The surface this nanobody covers is mostly helical, with exposed hydrophobic side chains lying among lysines, asparagines and acidic residues. It belongs to a zinc ribbon domain-containing protein from Bacteroidota.

Target sequence: MDKDRIKYILKYYSYLMTEKESAAWRHWKSIYKIKGSQSSLNQKNSKIKILLKKGWVTENVEILNLLDNGIDEFEKKTAIRIDKENKINYNYCPKCGKLTRTPKAKQCRYCRYEWH

Starting nanobody: QVQLQESGGGLVQAGGSLKLSCTASGLINSLQPMGWFRQIARKKREFVASIIPSSGSTNYLDSVKGRFIISRDDAKNTLYLQMNSLKPEDTAVYYCAAGVVLLFGRNPKEYDYWGQGTQVTVSS

Folding the sequences together gives this model.
């Protein structure tokens, strides 16, 4: 599956994630924000403890194992599963065949063709 | 500030066992995930095993599962890798790694601190 379809599915069809997929994605986003901060190790640990209590991050190995091969592989596998198990409405340009940015777009940003 | 030091490597015959140790200094609590990686020269570091100390949850590379056991002694701040039924394919430099956050993946980029490595050589 190409990167454009992965991004499209994750932006507009993320509600089709399983509970474990949702939790893994939320965990990664929360942790990545803390990792990139200018905070000290003590401050990062304190934030992690708070997020654990609130359920934004997890120690559940079944959820964490979804991230074993990194965020890009997780997002790809999740998008492939959603695409296989659901009828996804890919909004392709009828002239050039490229995927539009949104399911409801009426203009192709690549070739500028417009449709109703 | 965080320093990791591996020990316990060496030369061993196929079928033998080794126990690797990694002492950590500067780690504040048991929330940091820790793991073992290995590297053959000029290749990417390969994930071997990881542990979350607070829950005791572990993860293993499929080819070492059932032969290697990761564990941690929180009082000594030491990570272990018991390696049993060693094969020539297990020959590598073994690295201890620790993260600052709960990233538990097989990707070495998820780990912030690394030891210097210890050589394990398994002869046929």
């Amino acid at each position: 599956m190409d990167k454009d379809r992965i991004k499209y599915i994750l932006k507009y069809y993320s509600y089709l994630m399983t509970e474990k997929e949702s939790a893994a994605w939320r965990h990664w986003k929360s942790i990545y924000k803390i990792k990139g901060s200018q905070s000290s190790l003590n401050q990062k640990n304190s934030k992690i403890k708070i997020l654990l209590k609130k359920g934004w991050v997890t120690e559940n190995v079944e959820i964490l194992n979804l991230l074993d091969n990194g965020i890009d592989e997780f997002e790809k596998k999740t998008a492939i599963r959603i695409d296989k198990e659901n009828k996804i409405n890919y909004n392709y340009c009828p002239k050039c065949g490229k995927l539009t940015r949104t399911p409801k777009a009426k203009q192709c940003r690549y070739c500028r063709y417009e449709w109703h | 500030q965080v320093q990791l030091q591996e020990s316990g490597g060496g030369l061993v015959q196929a079928g033998g066992s080794l126990k690797l140790s990694c002492t950590a200094s500067g780690l504040i609590n048991s929330l940091q995930p820790m793991g073992w990686f290995r590297q053959i020269a000029r290749k990417k570091r390969e994930f071997v095993a990881s542990i979350i100390p607070s829950s005791g949850s572990t993860n293993y590379l499929d080819s070492v599962k059932g032969r290697f056991i990761i564990s941690r002694d929180d009082a000594k701040n030491t990570l272990y890798l018991q390696m049993n039924s060693l094969k020539p394919e297990d020959t590598a430099v073994y690295y201890c790694a620790a993260g600052v956050v709960l990233l538990f993946g097989r990707n070495p980029k998820e780990y912030d601190y690394w030891g210097q490595g210890t050589q394990v050589t398994v002869s046929s």

All structures here are computed, and every verdict on binding comes from a prediction about the interface, not from a measurement. Residues are numbered sequentially along each chain, without an antibody numbering scheme.

At the start, the binder's CDR1 loop meets target N45 and K49, CDR2 meets target E59, V61 and D68, and CDR3 reaches target residues including H27, I31, K35, L41 and I48. Each candidate makes replacements in the template, meaning the best binder so far.

## Candidate 1

Q: What do V101Y, F104R and G105L, all in CDR3, do together?

A: The candidate is predicted to bind more tightly and becomes the template. Y101 lies against target I31, K35 and I48, as valine does. R104 rests on target D68, which phenylalanine only grazes, plausibly a better match for an acidic site. L105, like glycine, makes little contact. The binder also gains a hydrogen bond from S57 to the target's E59 backbone but loses its salt bridge from D112 to target K35. No single replacement can take the credit.

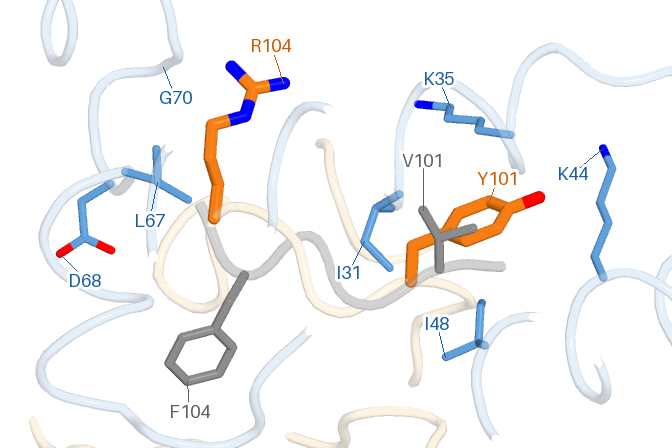
V101Y and F104R near target I31, K35, I48 and D68, with old side chains gray, new ones orange and target residues blue. Each close-up shows one of several predicted models, with close polar atoms joined by dashes; the text counts only contacts that most of the models share.

## Candidate 2

Q: How does I28P in CDR1 fare alongside R106P and E110Q in CDR3?

A: It is predicted to bind far more weakly. In the template, binder I28 touches target L41, R106 forms a salt bridge with target D68, and E110 skims target K35. The candidate cannot be placed reliably, so its contacts are unknown. Losing the charge pair or constraining two loops with proline could be responsible.

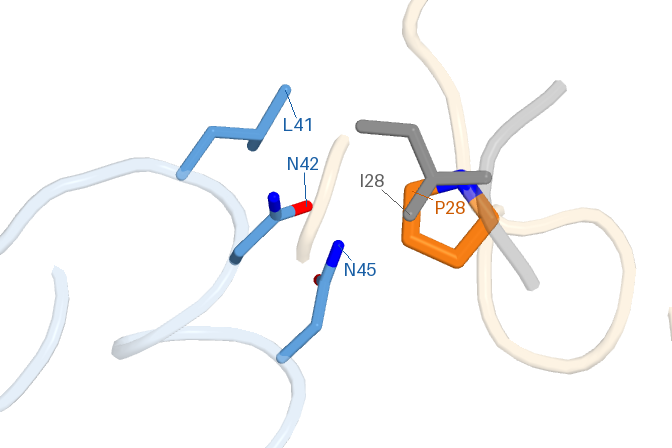
I28P beside target L41, N42 and N45.

## Candidate 3

Q: What follows from I28H, L103F and R104M?

A: This combination is predicted to bind much more weakly. Binder position 28 trades target L41 for a hydrogen bond to target N42, F103 stays on target W28 and I31, and position 104 leaves target D68 for L67 and G70. Removing a positive charge beside that aspartate may matter, though the three effects cannot be separated.

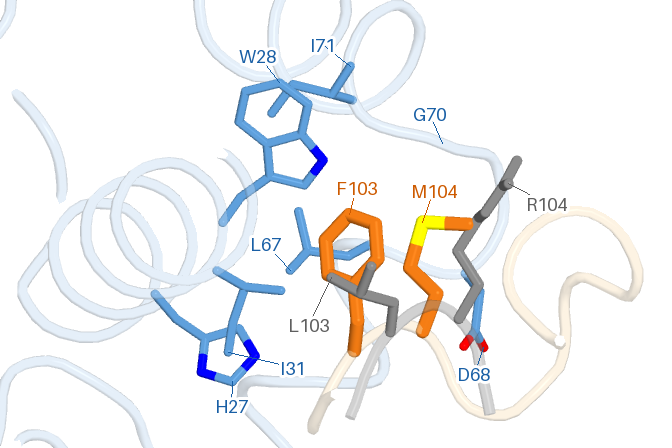
L103F and R104M with target W28, I31, L67, D68 and G70.

## Candidate 4

Q: What happens when CDR3 takes Y101W and R104N?

A: Predicted binding is far weaker, and no dependable pose emerges. Tryptophan may be too bulky for the tyrosine's place against target I31, K35 and I48, while asparagine lacks arginine's reach and charge near target D68.

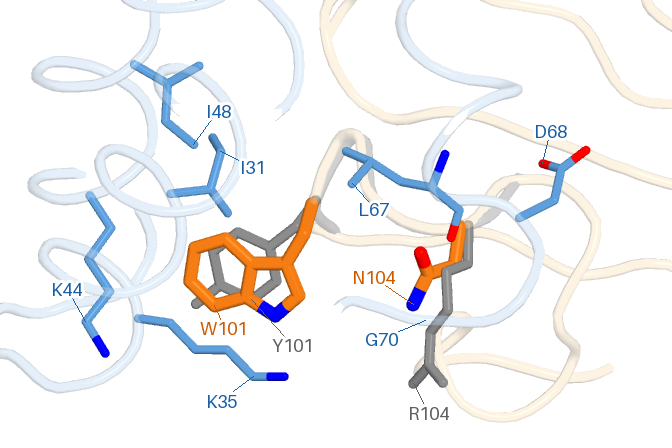
Y101W and R104N among target I31, K35, I48 and D68.

## Candidate 5

Q: What does L105F do alone?

A: The nanobody is predicted to bind more weakly. Leucine brushes target L64 and D68, whereas phenylalanine finds no lasting contact and the pose shifts. Binder R104 gains polar bonds to target N65 and D68, but N29 loses target N45, and S55 and S57 lose contacts with target E59. The larger ring seems to move the binder at the expense of its other loops.

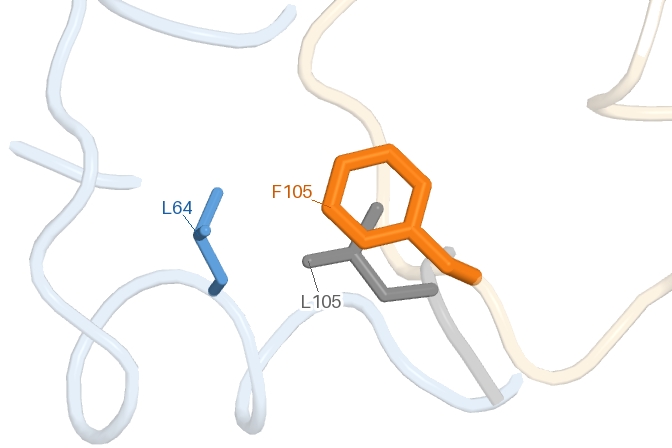
L105F next to target L64.

## Candidate 6

Q: How does the template respond to N29S in CDR1?

A: With serine it is predicted to bind more tightly, and the replacement is carried forward. Both side chains sit against target N45, so the contacts do not explain the gain. A smaller polar residue may simply fit the loop more easily.

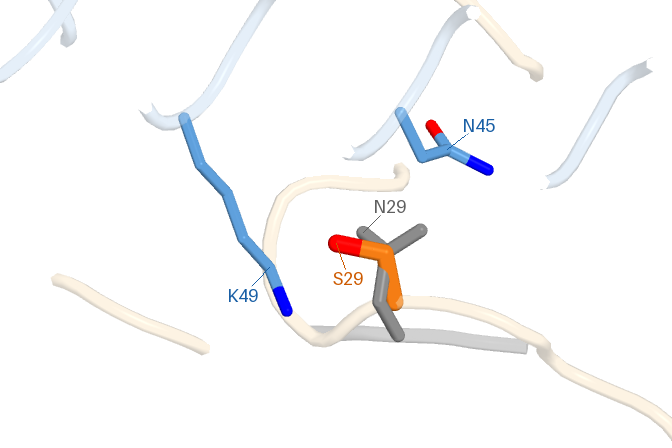
N29S with target N45 and K49.

## Candidate 7

Q: What comes of L31K in CDR1 with Y101S and L102F in CDR3?

A: The result is predicted to bind far more weakly, and its placement is uncertain. In the template, binder L31 lies on target I48, K49 and E59, Y101 covers target I31, K35 and I48, and the L102 backbone hydrogen-bonds to target H27. Lysine could be repelled by target K49, serine offers little packing surface, and phenylalanine may crowd its site.

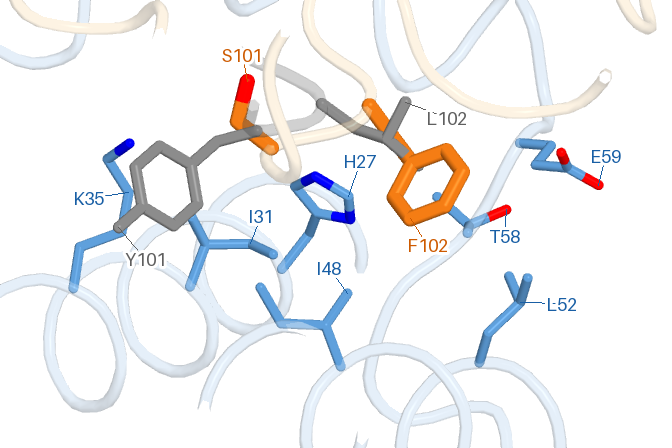
L102F and Y101S near target H27, I31, K35 and I48.

## Candidate 8

Q: Where do Y101Q and L105R lead?

A: They lead to much weaker predicted binding, without a trustworthy pose. Glutamine substitutes a flexible polar chain for the ring against target I31 and I48. Arginine at binder position 105 might seem suited to nearby target D68, but any such attraction does not rescue the pair.

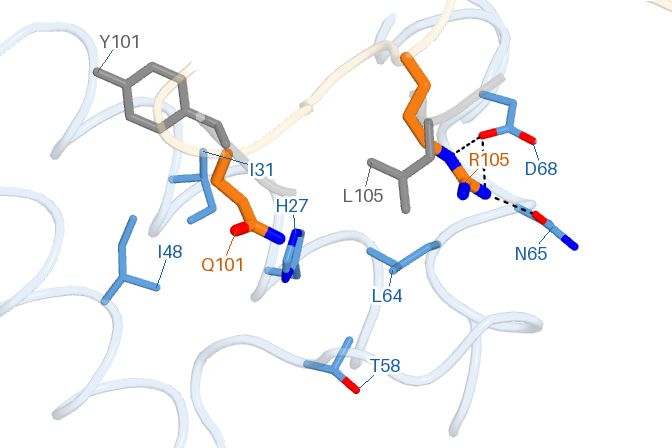
Y101Q and L105R with target I31, I48, L64 and D68.

## Candidate 9

Q: What is the effect of S57L in CDR2?

A: This candidate is predicted to bind more weakly. Serine hydrogen-bonds to the backbone of target E59, while leucine merely leans on that residue. A hydrocarbon side chain cannot make the bond and probably suits this polar spot less well.

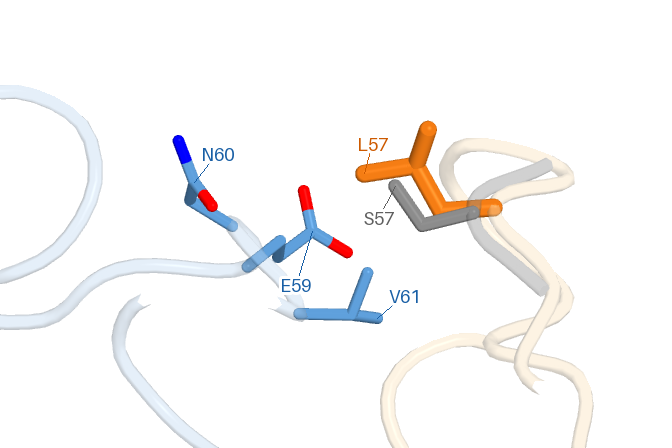
S57L beside target E59, N60 and V61.

## Candidate 10

Q: How does Y101I perform by itself?

A: With isoleucine, the binder is predicted to bind far more weakly. Tyrosine spans target I31, K35 and I48, but isoleucine retains only I31. Hydrophobicity alone appears insufficient. Size is not the whole explanation either, since the smaller valine reaches all three in the starting design; shape and the surrounding loop probably count too.

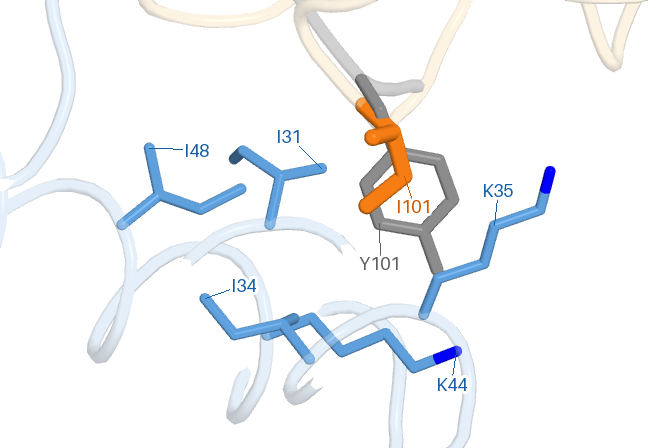
Y101I among target I31, K35, K44 and I48.

## Candidate 11

Q: What about P33V in CDR1 with V100L in CDR3?

A: The pair is predicted to bind more tightly, and both replacements enter the template. Valine at binder position 100 only skims target L41 and N45, whereas the longer leucine settles against L41, a natural hydrophobic partner. Binder S30 also gains target L41, although contacts with target K49 and Y32 lapse. Binder position 33 has no stable contact either way, but removing proline could contribute through loop shape.

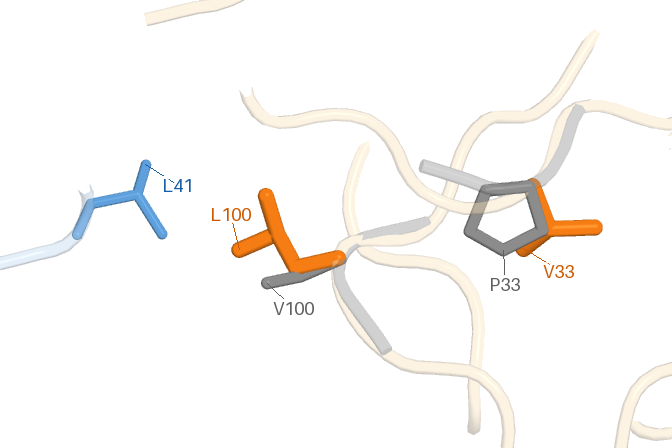
V100L and P33V shown with target L41.

## Candidate 12

Q: How do L100T, Y101F and R106V change things?

A: Together they weaken predicted binding. T100 still meets target L41. F101 rests on target I31, K35, K44 and I48, but lacks the hydrogen bond that tyrosine now makes to target K44. V106 touches target D68 without arginine's salt bridge. With packing largely preserved, the missing polar bonds are plausible causes.

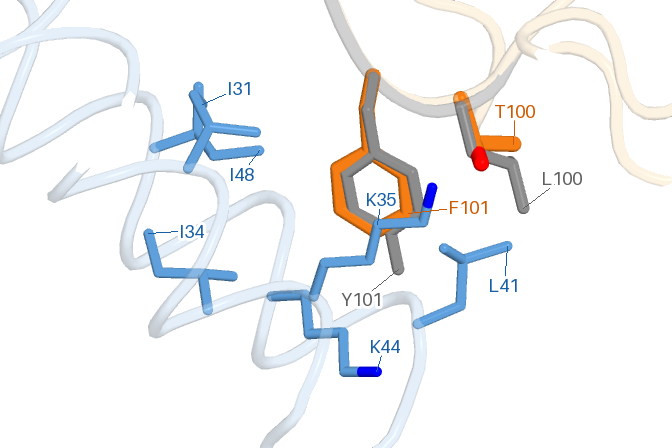
Y101F and L100T near target I31, K35, L41 and K44.

## Candidate 13

Q: What does L105D bring?

A: The aspartate version is predicted to bind more weakly. Where leucine lightly touches target L64 and D68, aspartate puts a negative charge close to D68, suggesting repulsion. Binder R106 also stops packing against that residue, and new contacts with target E59 and L67 evidently do not compensate.

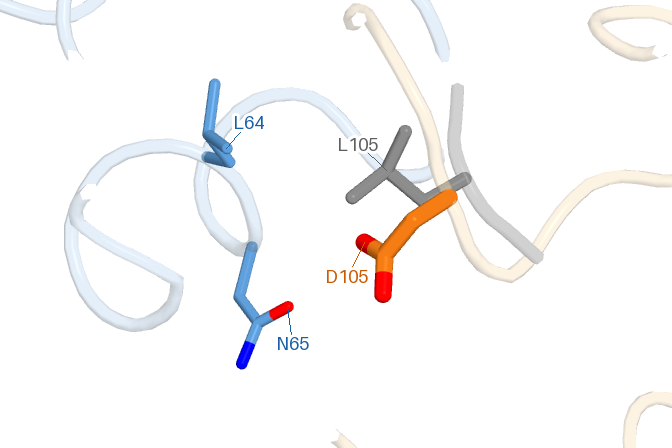
L105D beside target L64 and N65.

## Candidate 14

Q: What results from S29R, N59P and L103R, one in each CDR?

A: This candidate is predicted to bind far more weakly and has no reliable placement. In the template, S29 grazes target N45, N59 touches target V61 and hydrogen-bonds to target N65, and L103 lies on target W28 and I31. Proline removes the bonding amide, and R103 would bring charge to a hydrophobic patch. Either could be costly.

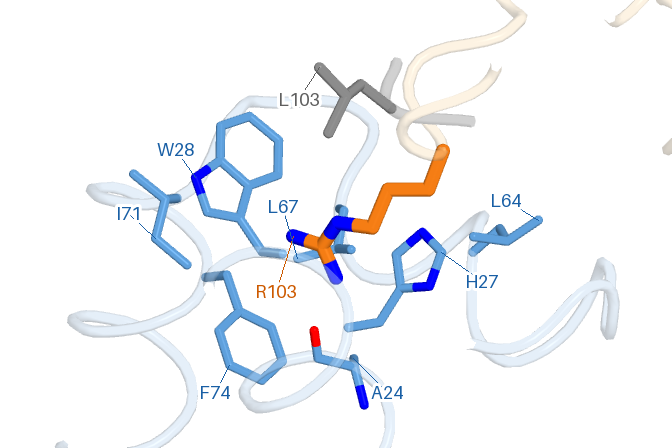
L103R, laid onto the template's pose, with target H27, W28, L64 and L67.

## Candidate 15

Q: What does L103F do without other replacements?

A: Alone, it is predicted to make the nanobody bind more weakly. Phenylalanine keeps leucine's contacts with target W28 and I31 and adds target Y32, so lost contact is not the explanation. The rigid ring may fit this patch less comfortably.

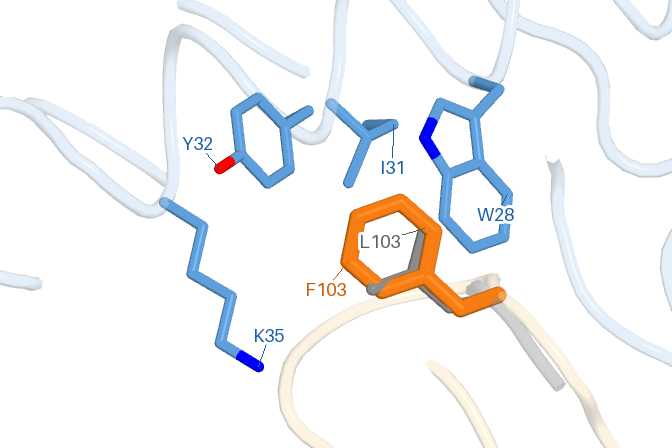
L103F against target W28, I31 and Y32.

## Candidate 16

Q: How does T58L in CDR2 combine with L100F and R106S?

A: Binding is expected to be weaker. Binder position 58 remains at the fringe of target V61, and F100 keeps contact with target L41. S106 offers target D68 a hydrogen bond in place of arginine's packing and salt bridge. That is the clearest contact change, though its effect is not isolated.

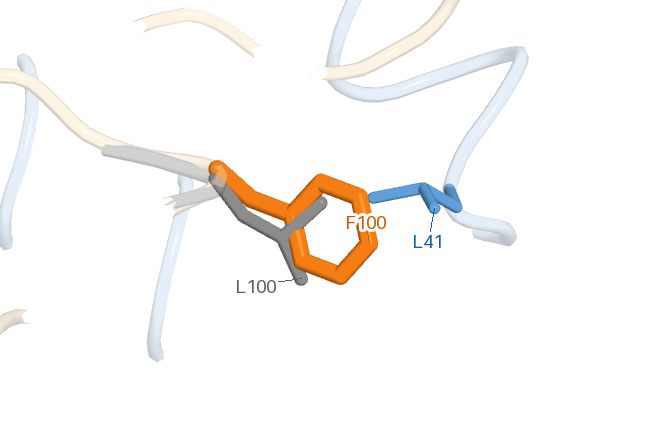
L100F next to target L41.

## Candidate 17

Q: What happens with Q32M in CDR1, S55T in CDR2 and Y101N in CDR3?

A: The design is predicted to bind much more weakly. M32 makes fuller contact with target I48 than glutamine does, and T55 stays on target E59. N101 retains target I31 and K35 but loses the hydrogen bond to target K44. Giving up that bond and the aromatic ring is a likely contributor.

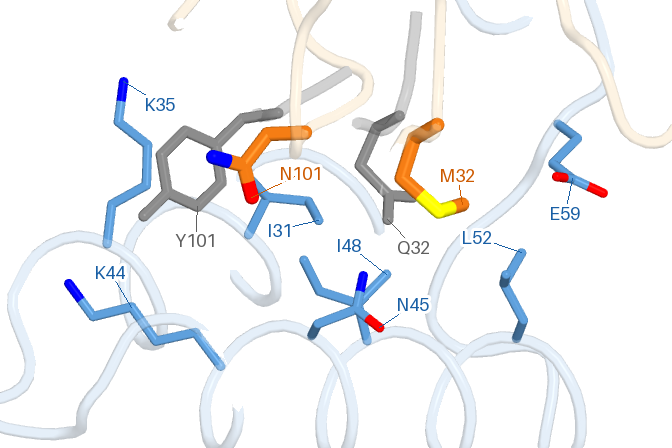
Y101N and Q32M with target I31, K35, K44 and I48.

## The resulting design

Candidate 11 is the best overall. It carries N29S, P33V, V100L, V101Y, F104R and G105L, has a confidently modelled interface, and is predicted to bind far more tightly than the starting nanobody.

Final sequence: QVQLQESGGGLVQAGGSLKLSCTASGLISSLQVMGWFRQIARKKREFVASIIPSSGSTNYLDSVKGRFIISRDDAKNTLYLQMNSLKPEDTAVYYCAAGLYLLRLRNPKEYDYWGQGTQVTVSS

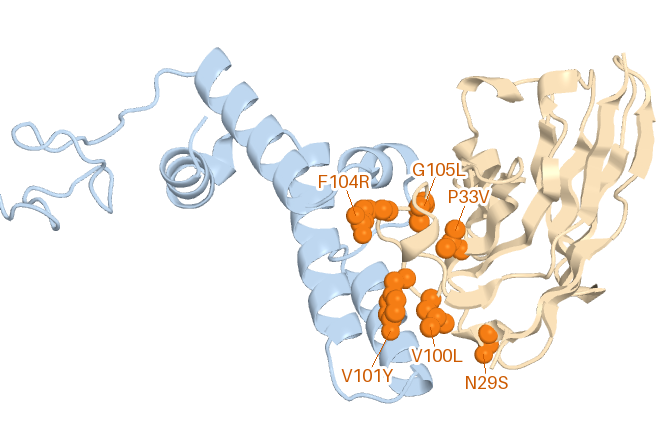
The whole final complex, with the target pale blue, the binder pale orange and side chains that differ from the start as orange spheres.

## What this target favors

The predictions favor a CDR3 that runs from hydrophobic packing into positive charge. Binder L100 meets target L41, Y101 lies on target I31 and K35 while hydrogen-bonding to K44, and L102 bonds through its backbone to target H27. Leucine is preferred to phenylalanine at position 103, against target W28 and I31. Binder R104 and R106 then meet target D68, and E110 pairs with target K35. Single replacements support Y101 and L103, while the evidence for L100 and the arginines comes only from combinations.

Around this core, the predictions favor small polar residues: serine at binder positions 29 and 57, with S54 and N59 supplying hydrogen bonds to target E59 and N65. They disfavor replacing Y101, even with hydrophobic isoleucine, and putting phenylalanine at 103 or 105. Near target D68, they argue against adding an acidic side chain or giving up either arginine.